Student: The target is a DUF1877 domain-containing protein from Streptomycetaceae: MSLNVDTFIYEANGKWTLLEDPDDDYNKTRAGFESARQKLWGSAAVQALGAHFFPRLDGDNLQVEPGEIDDFLAECGAIRPHLDQLGEVSGYGTEYVTKCFNNIVAASVRAKAEGGGVIVW

The starting binder is an antibody Fv: VH: QVQLVQSGAEVKKPGASVKVSCKASGYTFTSYDMNWVRQATGQGLEWMGWINQFLGRTGYAQKFQGRVTMTRNTSISTAYMELSSLRSEDTAVYYCARTDDDLGDDDFAYWGQGTTVTVSS VL: QSVLTQPPSVSAAPGQKVTISCSGSSSKVFSLPVSWYQQLPGTAPKLLIYDNDKRPSGIPDRFSGSKSGTSATLGITGLQTGDEADYYCGTFLSTDEYYVVFGGGTKLTVL

A model of the two together, with the target as the first chain:
Amino acid sequence: MSLNVDTFIYEANGKWTLLEDPDDDYNKTRAGFESARQKLWGSAAVQALGAHFFPRLDGDNLQVEPGEIDDFLAECGAIRPHLDQLGEVSGYGTEYVTKCFNNIVAASVRAKAEGGGVIVW
Amino acid sequence: QVQLVQSGAEVKKPGASVKVSCKASGYTFTSYDMNWVRQATGQGLEWMGWINQFLGRTGYAQKFQGRVTMTRNTSISTAYMELSSLRSEDTAVYYCARTDDDLGDDDFAYWGQGTTVTVSS
Amino acid sequence: QSVLTQPPSVSAAPGQKVTISCSGSSSKVFSLPVSWYQQLPGTAPKLLIYDNDKRPSGIPDRFSGSKSGTSATLGITGLQTGDEADYYCGTFLSTDEYYVVFGGGTKLTVL
Repeated sequence: MSLNVDTFIYEANGKWTLLEDPDDDYNKTRAGFESARQKLWGSAAVQALGAHFFPRLDGDNLQVEPGEIDDFLAECGAIRPHLDQLGEVSGYGTEYVTKCFNNIVAASVRAKAEGGGVIVW
Repeated sequence: QVQLVQSGAEVKKPGASVKVSCKASGYTFTSYDMNWVRQATGQGLEWMGWINQFLGRTGYAQKFQGRVTMTRNTSISTAYMELSSLRSEDTAVYYCARTDDDLGDDDFAYWGQGTTVTVSS
Repeated sequence: QSVLTQPPSVSAAPGQKVTISCSGSSSKVFSLPVSWYQQLPGTAPKLLIYDNDKRPSGIPDRFSGSKSGTSATLGITGLQTGDEADYYCGTFLSTDEYYVVFGGGTKLTVL
């Protein structure tokens, strides 16, 4: 199974739901192969960049709460200059890593605009 | 133990639709994506697309975009591929295929037996 | 369109060795791992090699894989008549969209 990234919002009853995408397009939501949990997002290279959100994917889902979105986007900003290195270290190549990363960023920007959170799973 | 059992052969006229089923057993259905691959007589393998069984999200090969619909029914562990506006060149064997998380991320470890679809006037 | 090129056929005698090549149309094609499939006549494909050079359980070690630069290679030693089949390479691509691509296939004849 591949990792997916989604934007969610909390409802009045305290439960959250995924925001719908009318296209339902896997090209916009794919966040990596399952092995990306160890080879990419939870890798020593990502941890060395000071990341603390992305490494949660090694062994768990990454759920970024609405109040954490700005901190998460800042972490994305710290990772962005190093995507070539991460493509090399992971063995996936820059193009694959960048596409997965951009999908995560796009969902996070949407979460900020909607007052929601992000889940990668 | 993993088994993928497909529906029987179909004969269709041009312009009709066909819906092929793939019943899975021996594993947790929602934990793995399903892929669809076809093979015309004497020809090679052609990937058609995939469906995330947990989320129901799809991705289609460009060639089939607009004509293919992939769905599933998780309560009976069954995936479906529907191809519309059939032409004679759609005559092929259609396979469902699944990856294995213990192997590579992009390899098809398990295949259905195939469903022959013949499109003739 | 196929971005992976394989020879249409190869042949060798029982007991001999054969290699089957899979050439990418560009260097980006091989950024992700290559898999190999065996398709015996009238049957579904079977995974033979994954992650460039690894064998699933039950595949004998006379089947081997390698990848270098712009090509991948399947090697088969100790050929048996039961090895007559079509062989396909496959890989994952992530250009504009995610997709799986297969080579055109190679028919192996054991004479």

How does it sit?

Tutor: All structures and binding effects here come from computation, not measurement. H: and L: mark the binder's heavy and light chains, target residues have no prefix, and each chain is numbered sequentially.

CDR-H2 lies against Y26 and reaches the strand residues N4, D6 and W121. CDR-H1 also meets Y26, while CDR-H3 covers F33 and S35. CDR-L1 touches Y92, and CDR-L3 rests on N27, R30, F33, Y96 and K99. This design is our reference until a mutant improves on it.

Student: What does H:R57L/L:Y98K do?

Tutor: H:R57, in CDR-H2, forms salt bridges with D6 and D24 and hydrogen bonds with N4 and T29. L:Y98, in CDR-L3, lies against N27, R30, Y96 and K99. Predicted binding is far weaker. The mutant cannot be placed reliably on the target, so its contacts are unknown, and this pair alone cannot divide the blame.

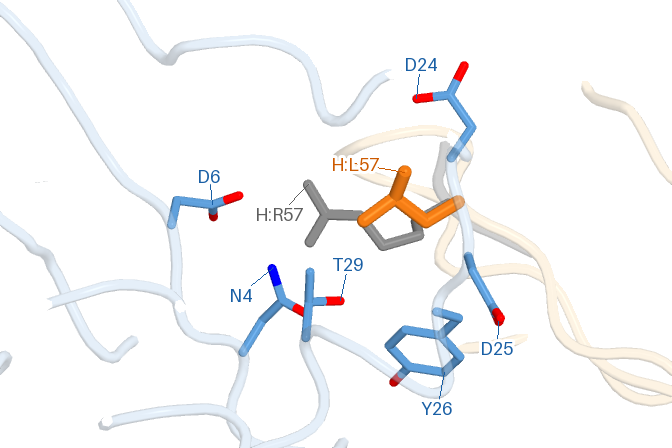
H:R57L is shown with the old side chain gray, the new one orange, and target residues N4, D6, D24, D25, Y26 and T29 blue. In every panel, a dashed line is a polar contact in that particular model; the text counts only contacts that most of the models share.

Student: And H:R57S alone?

Tutor: It replaces the same arginine, which also leans on D25 and Y26. The predicted loss is large. Serine touches only Y26, and some CDR-L3 packing goes, although H:W50 gains a hydrogen bond to N27. The acidic patch probably calls for a long, positive side chain, which neither serine nor leucine supplies.

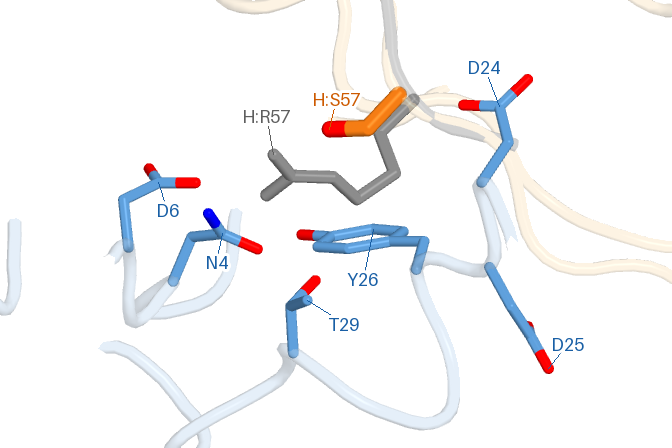
H:R57S is shown with N4, D6, D24, Y26 and T29.

Student: What about H:D33G?

Tutor: This CDR-H1 aspartate hydrogen-bonds to Y26. The calculation strongly disfavors the change, and no dependable pose emerges. Losing that bond, or loosening the loop with glycine, may be responsible.

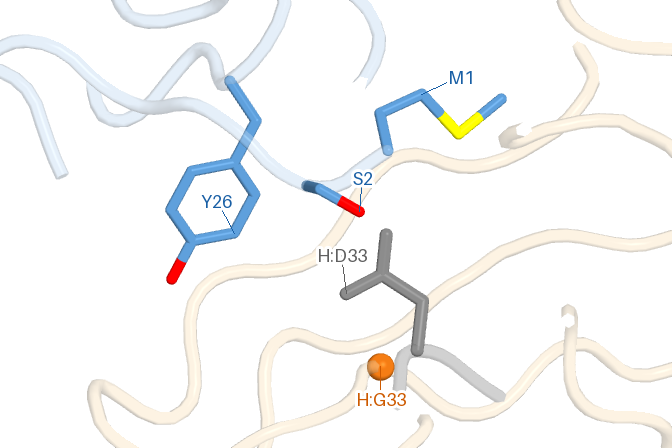
H:D33G is shown with M1, S2 and Y26.

Student: How does H:Q53P fare?

Tutor: H:Q53, in CDR-H2, has no consistent contact with the target. Predicted binding is stronger, and this mutant becomes the reference. Proline only grazes M1, while neighboring H:N52 gains packing against M1 and loses its hydrogen bond to Y26. The contacts explain little; proline may steady the loop in a useful shape.

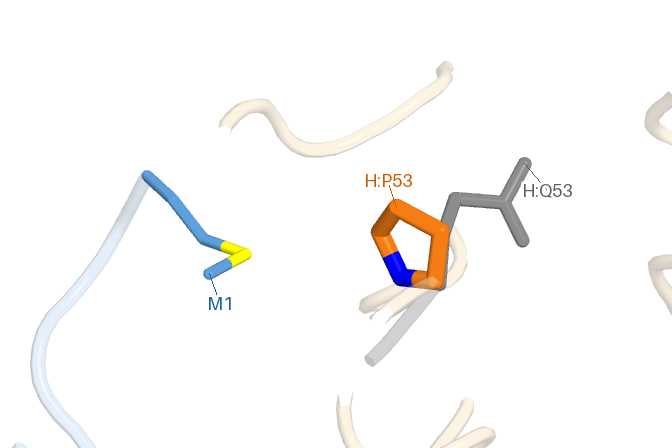
H:Q53P is shown beside M1.

Student: What happens with L:Y98F?

Tutor: In the current reference, the tyrosine rests against N27, Y96 and K99. There is a predicted gain, so the change is carried forward. Phenylalanine keeps those partners and adds R30, C100 and a backbone hydrogen bond to N27. Nearby, L:D96 regains its backbone bond to K99, and L:E97 its contact with N27. The ring seems to settle better without a polar hydroxyl to accommodate.

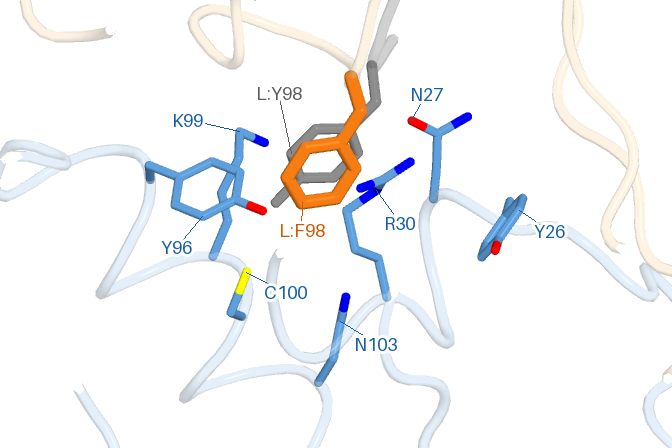
L:Y98F is shown among N27, R30, Y96, K99 and C100.

Student: And H:D33V/L:L32A?

Tutor: H:D33 now touches M1 and hydrogen-bonds to S2 and Y26, while L:L32, in CDR-L1, lies on Y92 and Y96. The predicted effect is strongly negative. Valine retains only packing with Y26, and alanine just brushes G91 and Y92. Contacts gained elsewhere apparently cannot replace the lost polar bonds and hydrophobic surface. Either change could be at fault, though valine, like glycine, lacks aspartate's hydrogen-bonding side chain.

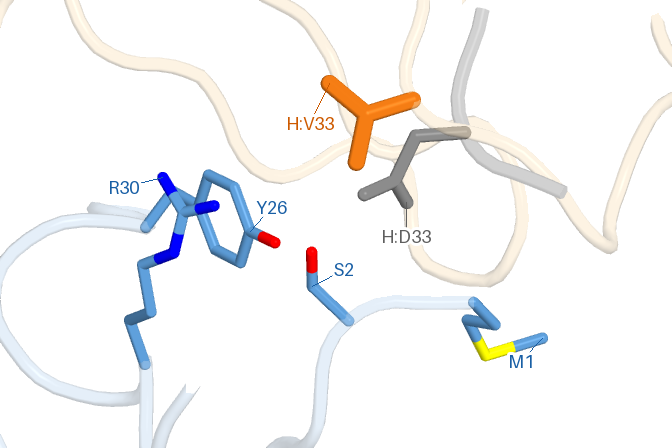
H:D33V is shown with M1, S2, Y26 and R30.

Student: What about H:D101T/L:F98R?

Tutor: H:D101, in CDR-H3, bonds to the backbone of M1 and sits against the like-charged E34. L:F98 fills the site between N27 and Y96. Predicted binding is much weaker. Threonine still touches E34, without the repulsion, but loses the M1 bond, and arginine finds no lasting contact. A positive charge probably suits the neighborhood of R30 and K99 poorly, as the earlier lysine also suggests, but neither is tested alone.

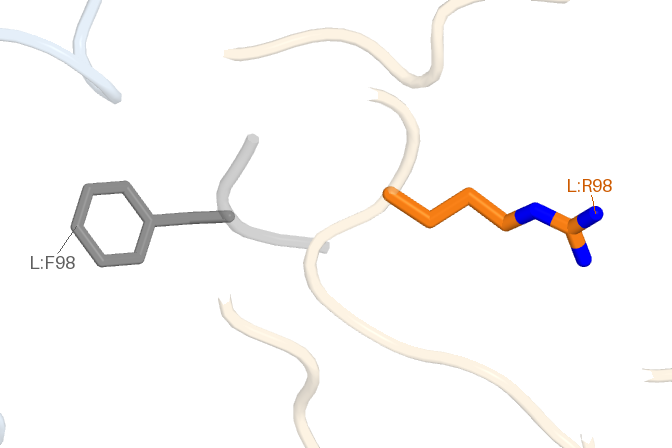
L:F98R is shown with the old binder laid onto the new pose and no target residue near enough to draw.

Student: What does H:N52D do?

Tutor: This CDR-H2 asparagine lies against M1 and Y26. The change is disfavored by the calculation. Aspartate keeps only Y26, H:D33 loses its bond to the S2 backbone, and H:L55 leaves N4 and W121. Since the two side chains are similar in size, the added negative charge is the likely disturbance.

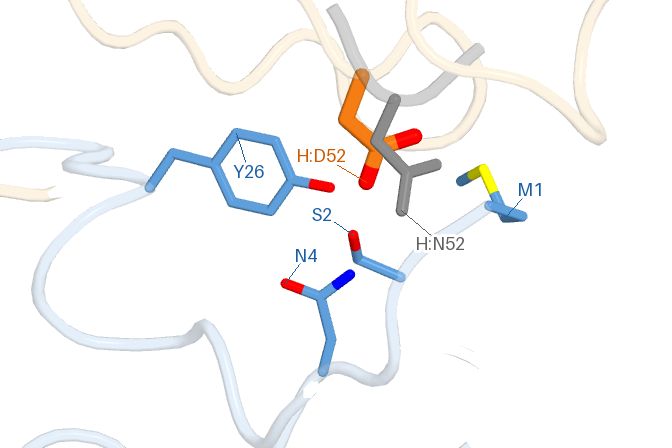
H:N52D is shown with M1, S2, N4 and Y26.

Student: And H:S31I?

Tutor: H:S31, in CDR-H1, shares a backbone-to-backbone hydrogen bond with M1. The result is a predicted loss. Isoleucine trades that bond for packing against M1, and H:D33 lets go of M1 and S2 while forming a salt bridge with R30. The bulkier residue may displace the target's N-terminus from its polar partners.

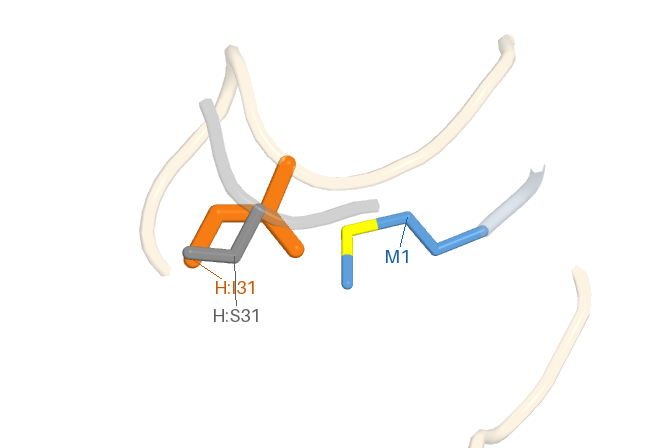
H:S31I is shown beside M1.

Student: How about H:S31D/L:S94F?

Tutor: H:S31 has that same bond to M1, and L:S94, in CDR-L3, touches Y96. Predicted binding weakens sharply. Aspartate hardly reaches M1, and phenylalanine lies against E95 and K99 instead of Y96. The bonds from H:D33 to S2 and from L:D96 to K99 also vanish, despite new polar contacts elsewhere. Both sites may prefer a small neutral residue, but their effects cannot be separated.

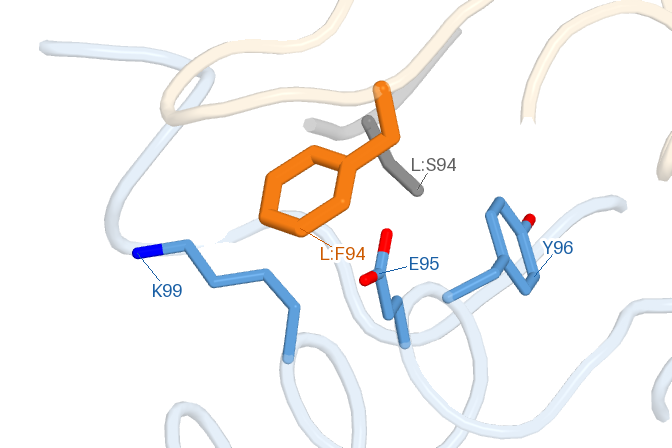
L:S94F is shown with E95, Y96 and K99.

Student: What happens with H:W50L/L:T95A?

Tutor: H:W50, in CDR-H2, presses on Y26 and R30, and L:T95, in CDR-L3, touches E95. The predicted effect is positive, and both changes enter the reference. Leucine contacts only Y26, and alanine skims E95 and K99. L:S94 gains a hydrogen bond to the Y96 backbone, while H:D33 loses one to S2. Smaller side chains may let the loops seat better, though neither change can be credited individually.

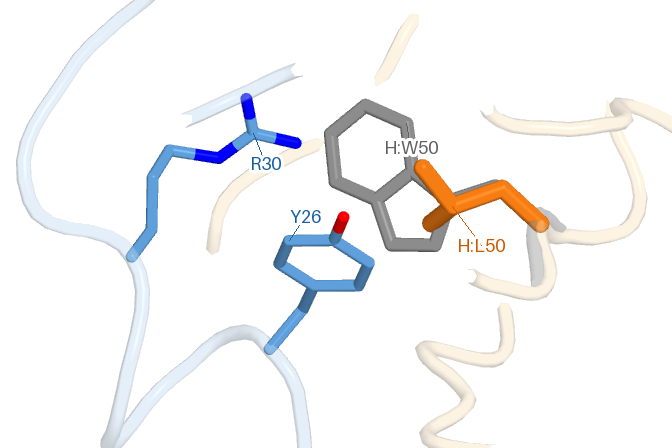
H:W50L is shown with Y26 and R30.

Student: And H:G59W?

Tutor: This CDR-H2 glycine makes only glancing contact with Y26. Predicted binding is weaker. Tryptophan spreads over D25, Y26 and N27, so the contacts do not explain the result. Its bulk may strain the loop.

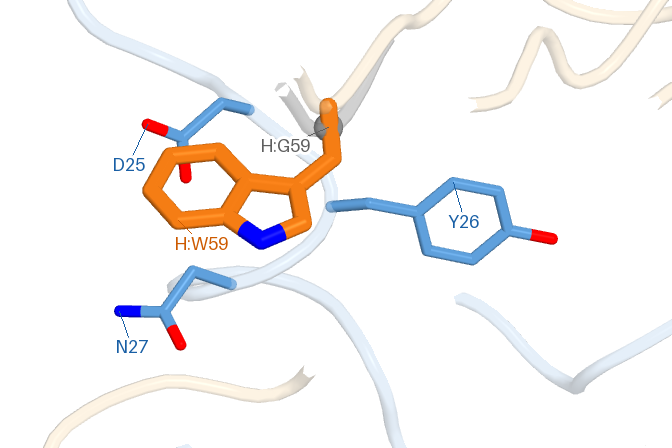
H:G59W is shown with D25, Y26 and N27.

Student: What does H:T58V do?

Tutor: H:T58, also in CDR-H2, hydrogen-bonds to Y26, backbone to backbone. Predicted binding is essentially unchanged, so the reference keeps threonine. Valine makes the same bond, presumably because it has a similar shape and the bond needs no hydroxyl.

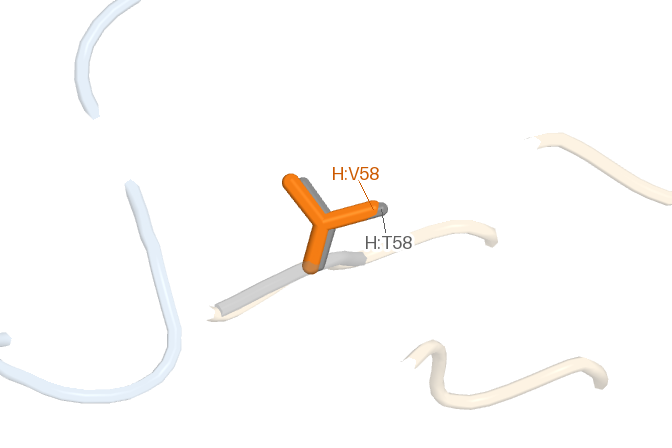
H:T58V is shown with no target residue near enough to draw.

Student: What about H:L50W/H:D106E?

Tutor: H:L50 rests on Y26, and H:D106, in CDR-H3, on F33. The calculation disfavors the pair. Tryptophan regains R30, while glutamate keeps F33 and adds a hydrogen bond to S2 and a salt bridge with R30. These added contacts do not account for a loss. Crowding around R30 is possible, but neither change is isolated.

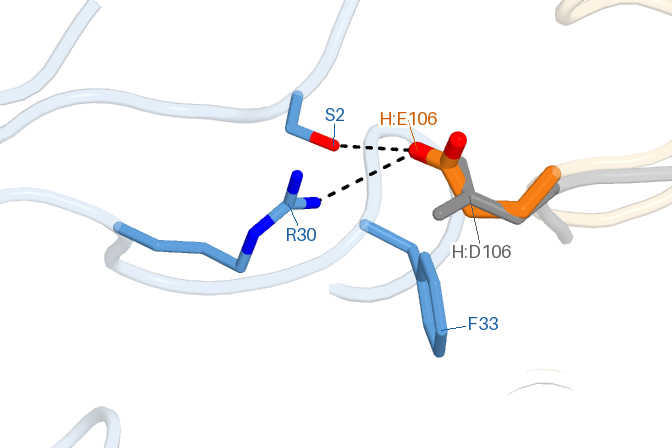
H:D106E is shown with S2, R30 and F33.

Student: Which design comes out best overall?

Tutor: The one carrying H:W50L/H:Q53P/L:T95A/L:Y98F. Its predicted binding is far stronger than the starting design's, and its interface is modelled with confidence.

Its sequence is: VH: QVQLVQSGAEVKKPGASVKVSCKASGYTFTSYDMNWVRQATGQGLEWMGLINPFLGRTGYAQKFQGRVTMTRNTSISTAYMELSSLRSEDTAVYYCARTDDDLGDDDFAYWGQGTTVTVSS VL: QSVLTQPPSVSAAPGQKVTISCSGSSSKVFSLPVSWYQQLPGTAPKLLIYDNDKRPSGIPDRFSGSKSGTSATLGITGLQTGDEADYYCGTFLSADEFYVVFGGGTKLTVL

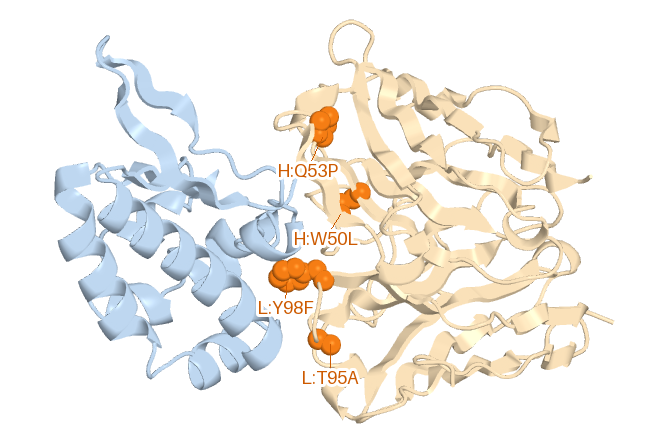
The whole final complex is shown with the target pale blue, the binder pale orange, and side chains that differ from the start as orange spheres.

Student: So what does this target want from a binder?

Tutor: The predictions favor arginine at H:57, reaching D6, N4 and T29, and aspartate at H:33, bonding to Y26 and the S2 backbone. At L:98 they favor an aromatic ring among N27, R30, Y96, K99 and C100, with phenylalanine ahead of tyrosine. Proline suits H:53, and leucine at H:50 with alanine at L:95 is favored as a pair. H:58 works through its backbone and tolerates valine.

Around these, H:F54 and H:L55 cover W121, L:L32 covers Y92 and Y96, and H:D105, H:D106 and L:F92 meet F33, though no mutant isolates their contributions.

The predictions argue against stripping the charged side chains from H:57 or H:33, putting an acid at H:52, or adding bulk at H:31 or H:59. Less directly, paired changes warn against positive charge at L:98 and a large ring at L:94. On this surface, extra contacts alone do not ensure stronger predicted binding.